Biochemist: The target is a PIN domain-containing protein from Alphaproteobacteria: MRHLLLDTHAWAWSMTADIRLSATAIAAIEQAETVSISAISLFEIGQKVRFGKWPEMAPFLDQLIPLAKEQGGRLLEVSLETSLLAATLAWDHRDPFDRIIAATAITRGLQLISTDSGFAALAVMQKWPGLVW

The starting nanobody, numbered sequentially along its chain, is: EVQLVESGGGLVQAGGSLGLSCSASGLNKWANILGWYRQAPGKQREFVARITIAGIAEYADTVKGRFTISRDNAKNTVYLQMNSLKPEDTAVYYCSSYSPARGEYWGQGTLVTVSS

Modelled complex:
């Protein structure tokens, strides 16, 4: 019954079997009806690799789309509505990638898998689908 | 349910090569690790190699440089190419699947015998 969105790090950790992806998060992902990944996560990984901030992901850049599909994930485009919502959310959080992720969760009705407790502040919003970690 | 079926075992002369394969079914492909372990007569089962869905491989020190693990995610198959085989490589080789949420699953094993 769960429909999940992975944040960028949760997805990267799933494909590399990184221990930072919690057992609770893995169990939720395995039980979910759908697991989605935002196109913005592709951009975030690529940009961070280019800037030298995520070198361990460099070998996988040209495989990101095939890997998401092989995992059975849904790759989601960033809609016009999502883009505008990300810009205007009444949330004191400055990271544009996280704002787009949060807006995607809201507009698509997806529970977010993330270790970043900053998303917990969105629970005051009626449309916030929830944070799982 | 996860099911793992190994194949490719047999008798080979020291210095030779042998390829093992493992067909997997029922896998969840999020954070799954596939691998190979082996158990020689009278010894504990020991780690040989493992590989993530992204292709990151780890090897036991005793096989580094001689063995190569690979996987084909589309076919749900993991492979172990064994080169420069030694008599001490003689063992039953087990395919494994691991996820922190589900634990570890094993195949029935395939016997590899390396004659001197």
């Amino acid at each position: 019954m769960r429909h999940l969105l992975l944040d960028t790090h949760a997805w990267a950790w799933s494909m590399t079997a990184d221990i930072r992806l919690s057992a609770t998060a893995i169990a939720a992902i395995e039980q979910a009806e759908t697991v989605s990944i935002s196109a913005i996560s592709l951009f975030e990984i690529g940009q961070k690799v280019r800037f030298g901030k995520w070198p361990e992901m460099a070998p996988f850049l040209d495989q990101l789309i095939p890997l998401a599909k092989e995992q059975g994930g849904r790759l989601l485009e960033v809609s016009l509505e999502t883009s505008l919502l990300a810009a205007t959310l009444a949330w004191d959080h400055r990271d544009p990638f996280d704002r787009i992720i949060a807006a995607t969760a809201i507009t698509r009705g997806l529970q977010l898998i993330s270790t970043d407790s900053g998303f917990a502040a969105l629970a005051v919003m009626q449309k916030w689908p929830g944070l799982v970690w | 349910e996860v099911q793992l079926v190994e194949s490719g075992g047999g008798l080979v002369q020291a210095g030779g090569s042998l390829g093992l394969s493992c067909s997997a079914s029922g896998l969840n492909k999020w954070a799954n690790i596939l691998g190979w372990y082996r158990q020689a007569p009278g010894k504990q089962r020991e780690f040989v190699a493992r590989i993530t869905i992204a292709g990151i491989a780890e090897y036991a020190d005793t096989v580094k440089g001689r063995f190569t693990i690979s996987r084909d995610n589309a076919k749900n198959t993991v492979y172990l190419q064994m080169n420069s085989l030694k008599p001490e490589d003689t063992a039953v080789y087990y395919c494994s699947s691991y996820s922190p949420a589900r634990g570890e699953y094993w195949g029935q094993g395939t016997l590899v015998t390396v004659s001197s």

Structural biologist: Every structure and binding effect here is predicted, and none is measured.

Biochemist: What happens with I33T in CDR1 and A101H in CDR3?

Structural biologist: The mutant ranks about the same, so the starting design remains the template. The smaller Thr33 only grazes target Ala17, while His101 keeps alanine's contacts with target Ile26 and Ala27 and adds Glu30. Loss and gain may cancel.

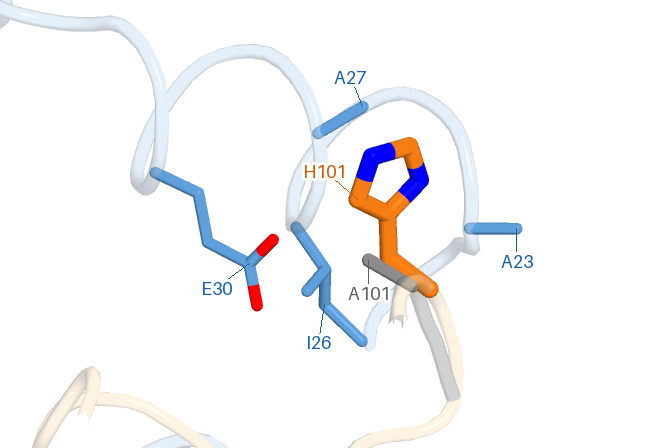
A101H near target Ile26, Ala27 and Glu30, with the old side chain gray, the new one orange and target residues blue. Only one of the repeated predictions is pictured each time, with dashes for its possible hydrogen bonds; the text follows the consensus of the predictions, so the two can differ.

Biochemist: And W30F in CDR1 with P100R in CDR3?

Structural biologist: That ranks better and becomes the template. Phe30 gives up tryptophan's hydrogen bond to the target's Gln71 backbone but stays against hydrophobic Leu6, Ile29 and Val35. Proline only touched target Ile26, whereas Arg100 also hydrogen-bonds to the backbone of Asp18, Ile19 and Leu21. Arginine suits such a loop's carbonyls, though either change could explain the gain.

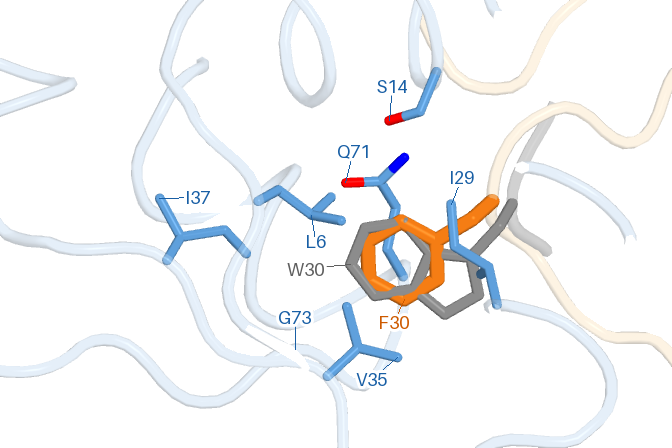
W30F among target Leu6, Ile29, Val35 and Gln71.

Biochemist: What about F30M and R100Y at those same positions?

Structural biologist: Together they rank far worse. The flexible Met30 loses target Leu6 and Ser14, and Tyr100 lies against target Ala23 and Ile26 without arginine's bonds to the loop. Binder Ala31 also loses its backbone bond to Ser14, so several anchors go at once.

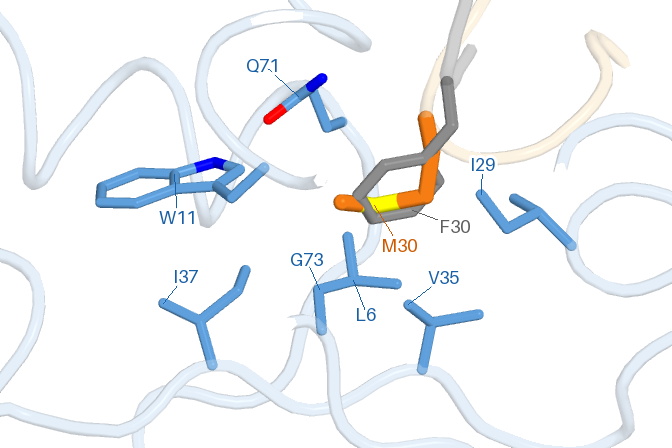
F30M beside target Leu6, Ile29 and Val35.

Biochemist: How does A54E in CDR2 fare with A101V?

Structural biologist: It ranks far worse, and no reliable binding arrangement emerges. In the template, Ala54 sits against target Met15 and Phe60, and Ala101 against Ile26 and Ala27. A charge or a branched side chain might fit these nonpolar spots poorly, but that is conjecture.

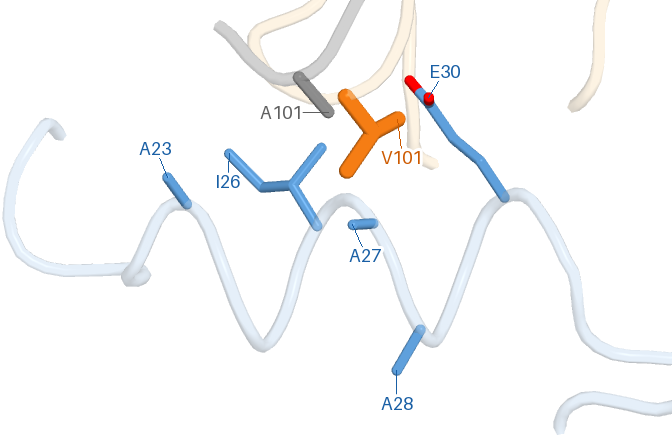
A101V overlaid on the template's pose, near target Ile26 and Ala27.

Biochemist: Suppose the only change is S99W, in CDR3.

Structural biologist: The ranking is worse. Ser99 hydrogen-bonds to target Glu30, and tryptophan replaces that bond with contact against Ile26 and Glu30. A small polar residue seems to suit this spot better than a bulky ring.

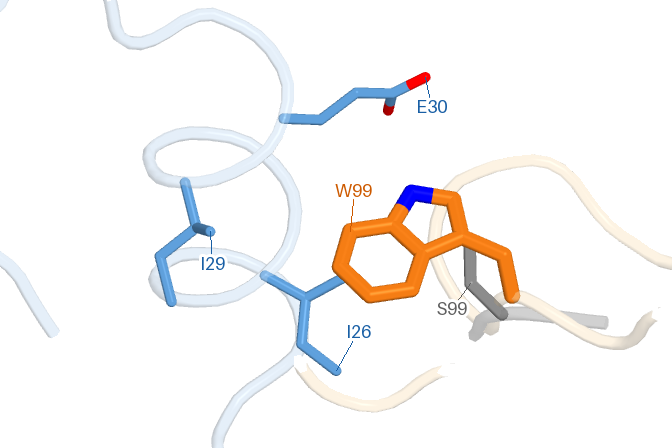
S99W next to target Ile26 and Glu30.

Biochemist: What do K29S and I33L do in CDR1?

Structural biologist: They leave the ranking essentially level, and the template stays. Ser29 still touches target Gln71 but lacks lysine's hydrogen bond to the Glu70 backbone, while Leu33 meets target Ala17 as isoleucine does. New backbone bonds from binder Phe30 may compensate.

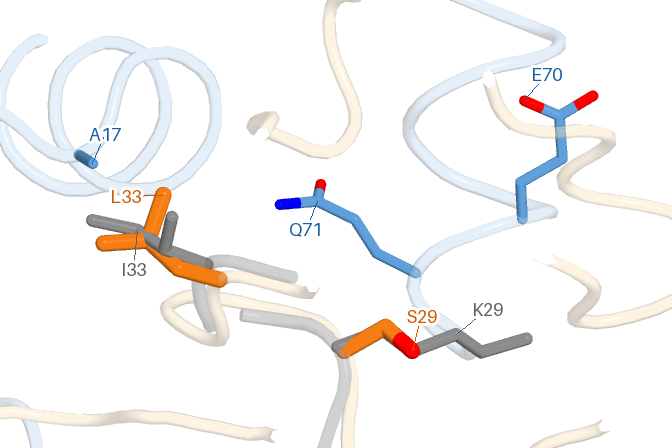
K29S and I33L with target Ala17, Glu70 and Gln71.

Biochemist: And A101K alone?

Structural biologist: This one ranks lower. Lysine retains target Ala27 but loses Ile26, and forms no salt bridge with nearby Glu30. The earlier histidine kept Ile26, so that contact may matter more than size.

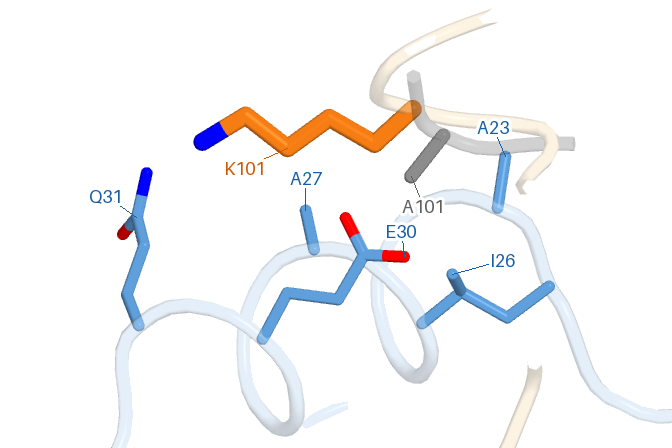
A101K near target Ile26, Ala27 and Glu30.

Biochemist: What if A31G removes a methyl group from CDR1?

Structural biologist: The mutant ranks higher and is the new template. Gly31 keeps the backbone hydrogen bond with target Ser14 while giving up alanine's contact with Ile26. Binder Lys29 gains a bond to target Gln71 and Arg100 reaches Ala23, though a few other contacts disappear. Glycine's flexibility may let the loop settle more comfortably.

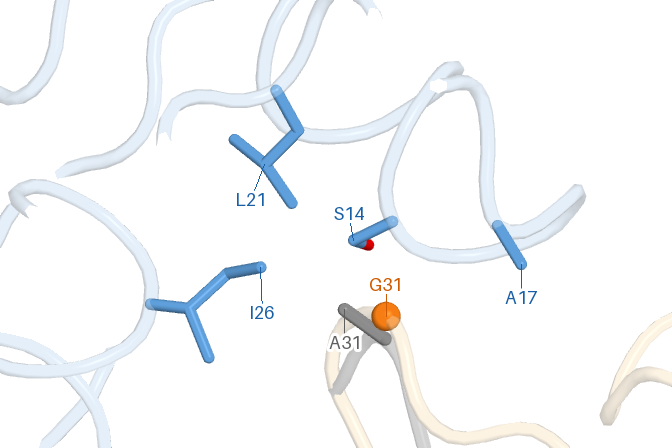
A31G beside target Ser14 and Ile26.

Biochemist: How about N28H in CDR1 and R102Q in CDR3?

Structural biologist: The pair ranks worse. His28 lacks asparagine's hydrogen bond to the target's Ile26 backbone, and Gln102 turns a salt bridge with target Glu30 into a neutral hydrogen bond. Either loss could be responsible.

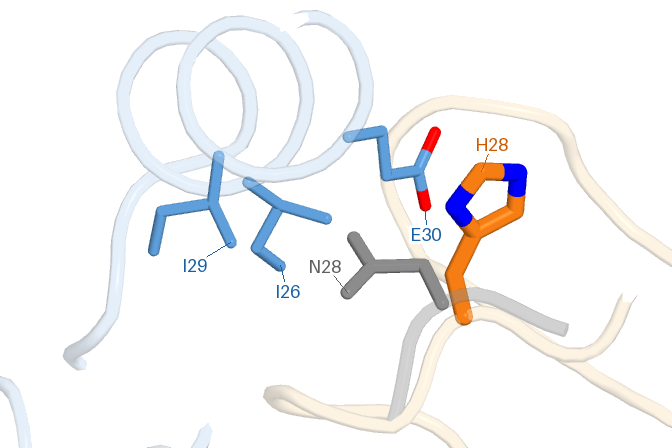
N28H near target Ile26 and Glu30.

Biochemist: What does F30V do by itself?

Structural biologist: It ranks far lower, with no trustworthy model of the complex. Phe30 spans target Leu6, Ser14, Ile29, Val35 and Gln71. Valine is hydrophobic too, but probably too short to fill that space.

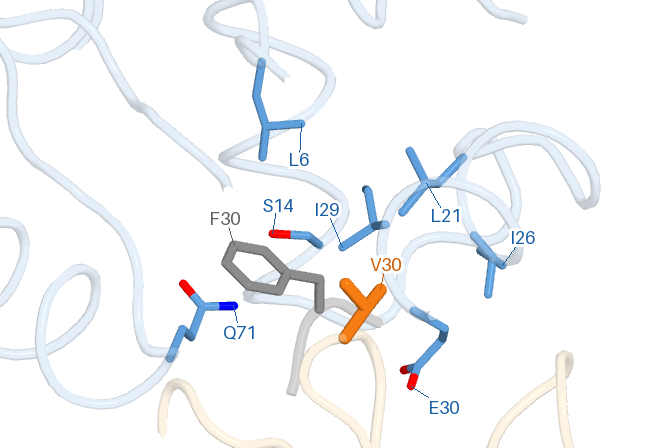
F30V with target Leu6, Ser14, Ile29 and Gln71.

Biochemist: And shifting the ring along by one, with F30Q and G31F?

Structural biologist: That also ranks far worse. Polar Gln30 makes only a backbone bond with target Gln71. Phe31 touches target Ser14, Ile29 and Gln71, but misses Leu6 and Val35 and loses glycine's backbone bond. Binder Lys29 lets go as well, so the relocated ring appears a poor substitute.

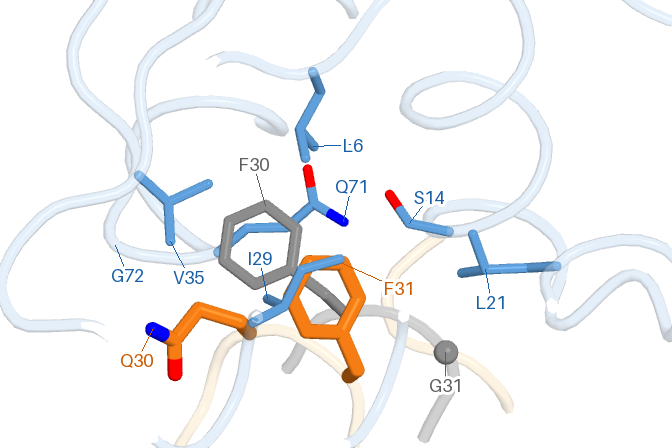
F30Q and G31F near target Ser14, Ile29 and Gln71.

Biochemist: What comes of I53F in CDR2 with S99N?

Structural biologist: A higher ranking, so both enter the template. Phe53 keeps isoleucine's contacts with target Met15 and Gln71, extends to Leu67 and Glu70, and adds a backbone bond with Met15. Asn99 rests against target Ile26, which serine by now only brushes.

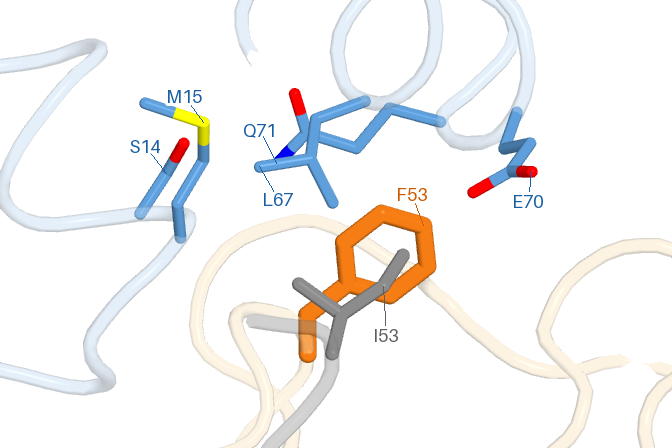
I53F among target Met15, Leu67, Glu70 and Gln71.

Biochemist: What if F53I reverses just one of those?

Structural biologist: The ranking hardly moves, and the template keeps Phe53. Isoleucine loses target Leu67, Glu70 and the Met15 backbone bond at little apparent cost. That suggests Asn99 contributes to the previous gain, and that more contacts need not mean tighter predicted binding.

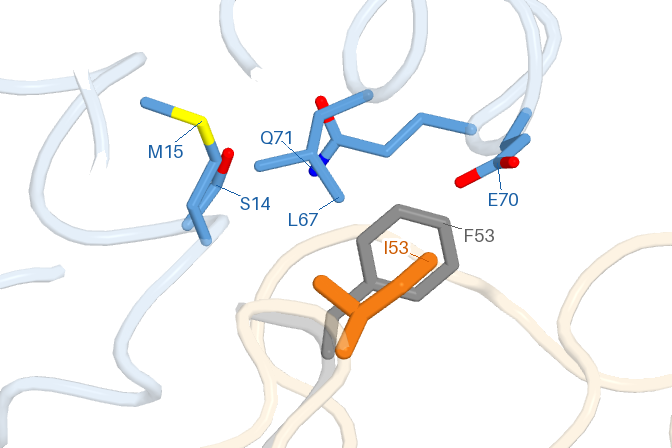
F53I beside target Met15, Leu67 and Gln71.

Biochemist: How do F30W and A54R fare?

Structural biologist: They rank worse. Trp30 adds target Trp11, Ile37 and Gly73 and a bond to the Gln71 backbone, while Arg54 keeps alanine's contacts and adds target Thr16. However, binder Thr52, Ile56 and Arg100 each lose a contact, so the extra bulk may displace its neighbours.

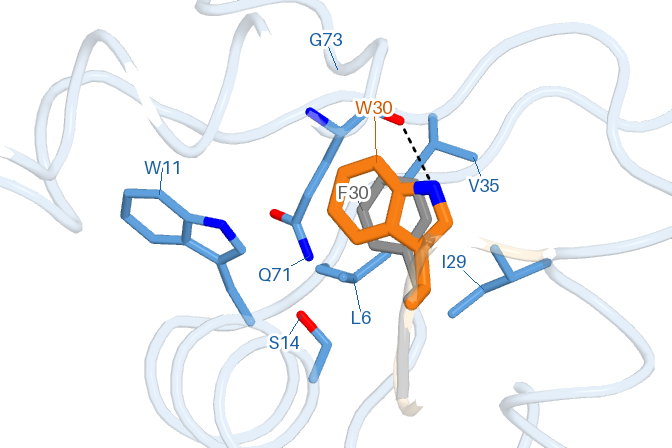
F30W among target Leu6, Trp11, Ile29 and Val35.

Biochemist: And K29Y with G31E?

Structural biologist: This mutant ranks far lower. Tyr29 holds target Gln71 but loses lysine's bond to the Glu70 backbone. Glu31 keeps the bond with target Ser14, yet puts a charge against nonpolar Ala17, Leu21 and Ile26. Since the Ser29 mutant tolerates losing the Glu70 bond, I suspect the glutamate, though tyrosine's bulk could contribute.

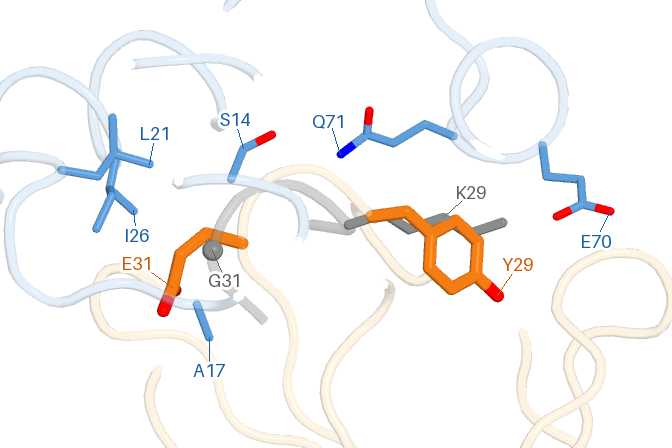
G31E and K29Y with target Ala17, Leu21, Ile26 and Gln71.

Biochemist: What about G31D with I56V in CDR2?

Structural biologist: It ranks below the template. Asp31 retains the backbone bond with target Ser14 but brings a carboxylate against Ile26, probably an unfavorable pairing. The shorter Val56 keeps target Phe60 and loses Thr16, so the cost may be shared.

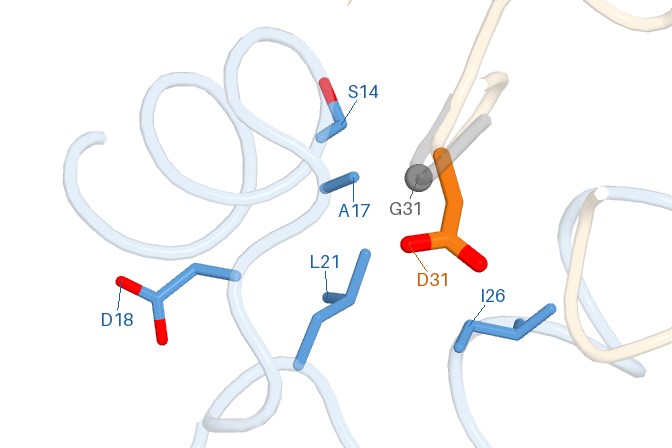
G31D near target Ser14 and Ile26.

Biochemist: And F30W with F53Y?

Structural biologist: The ranking is lower. Trp30 again reaches target Ile37 and Gly73, and Tyr53 adds hydrogen bonds to the backbone of target Leu67, Glu70 and Gln71. Binder framework residue Asn73 loses its bond to Glu70, but the contacts don't readily explain the decline.

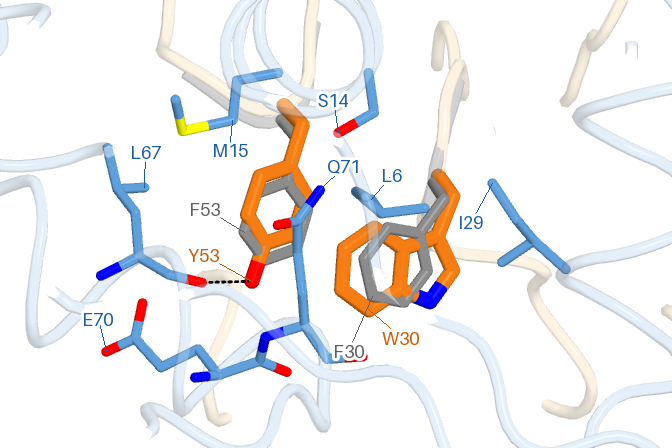
F30W and F53Y with target Met15, Ile29, Leu67 and Gln71.

Biochemist: Which design comes out best overall?

Structural biologist: The template carrying W30F, A31G, I53F, S99N and P100R, which ranks far better than the start and has a confidently predicted interface: EVQLVESGGGLVQAGGSLGLSCSASGLNKFGNILGWYRQAPGKQREFVARITFAGIAEYADTVKGRFTISRDNAKNTVYLQMNSLKPEDTAVYYCSSYNRARGEYWGQGTLVTVSS

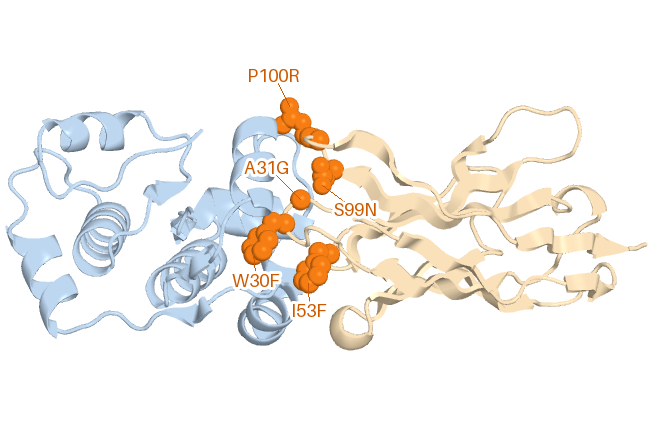
The final complex, with the target pale blue, the binder pale orange and side chains that differ from the start as orange spheres.

Biochemist: So what does this target want from a binder?

Structural biologist: The predictions favor an aromatic ring at binder position 30, against target Leu6, Ile29 and Val35. Phenylalanine looks preferable to tryptophan, although they are never compared alone. Beside it, they favor Gly31, bonded through its backbone to target Ser14.

In CDR2, they favor nonpolar residues around target Met15 and Phe60: phenylalanine or isoleucine at 53, alanine at 54 and isoleucine at 56. In CDR3, the favored set is Asn99 and Ala101 against target Ile26, Arg100 bonding to the backbone of Ile19 and Leu21, and Arg102 pairing with Glu30.

Avoid valine at binder position 30, tryptophan at 99 and lysine at 101, each of which ranks lower alone. Methionine or glutamine at 30, bulk or negative charge at 31, and charge at 54 also look unfavorable, though that evidence comes only from paired changes.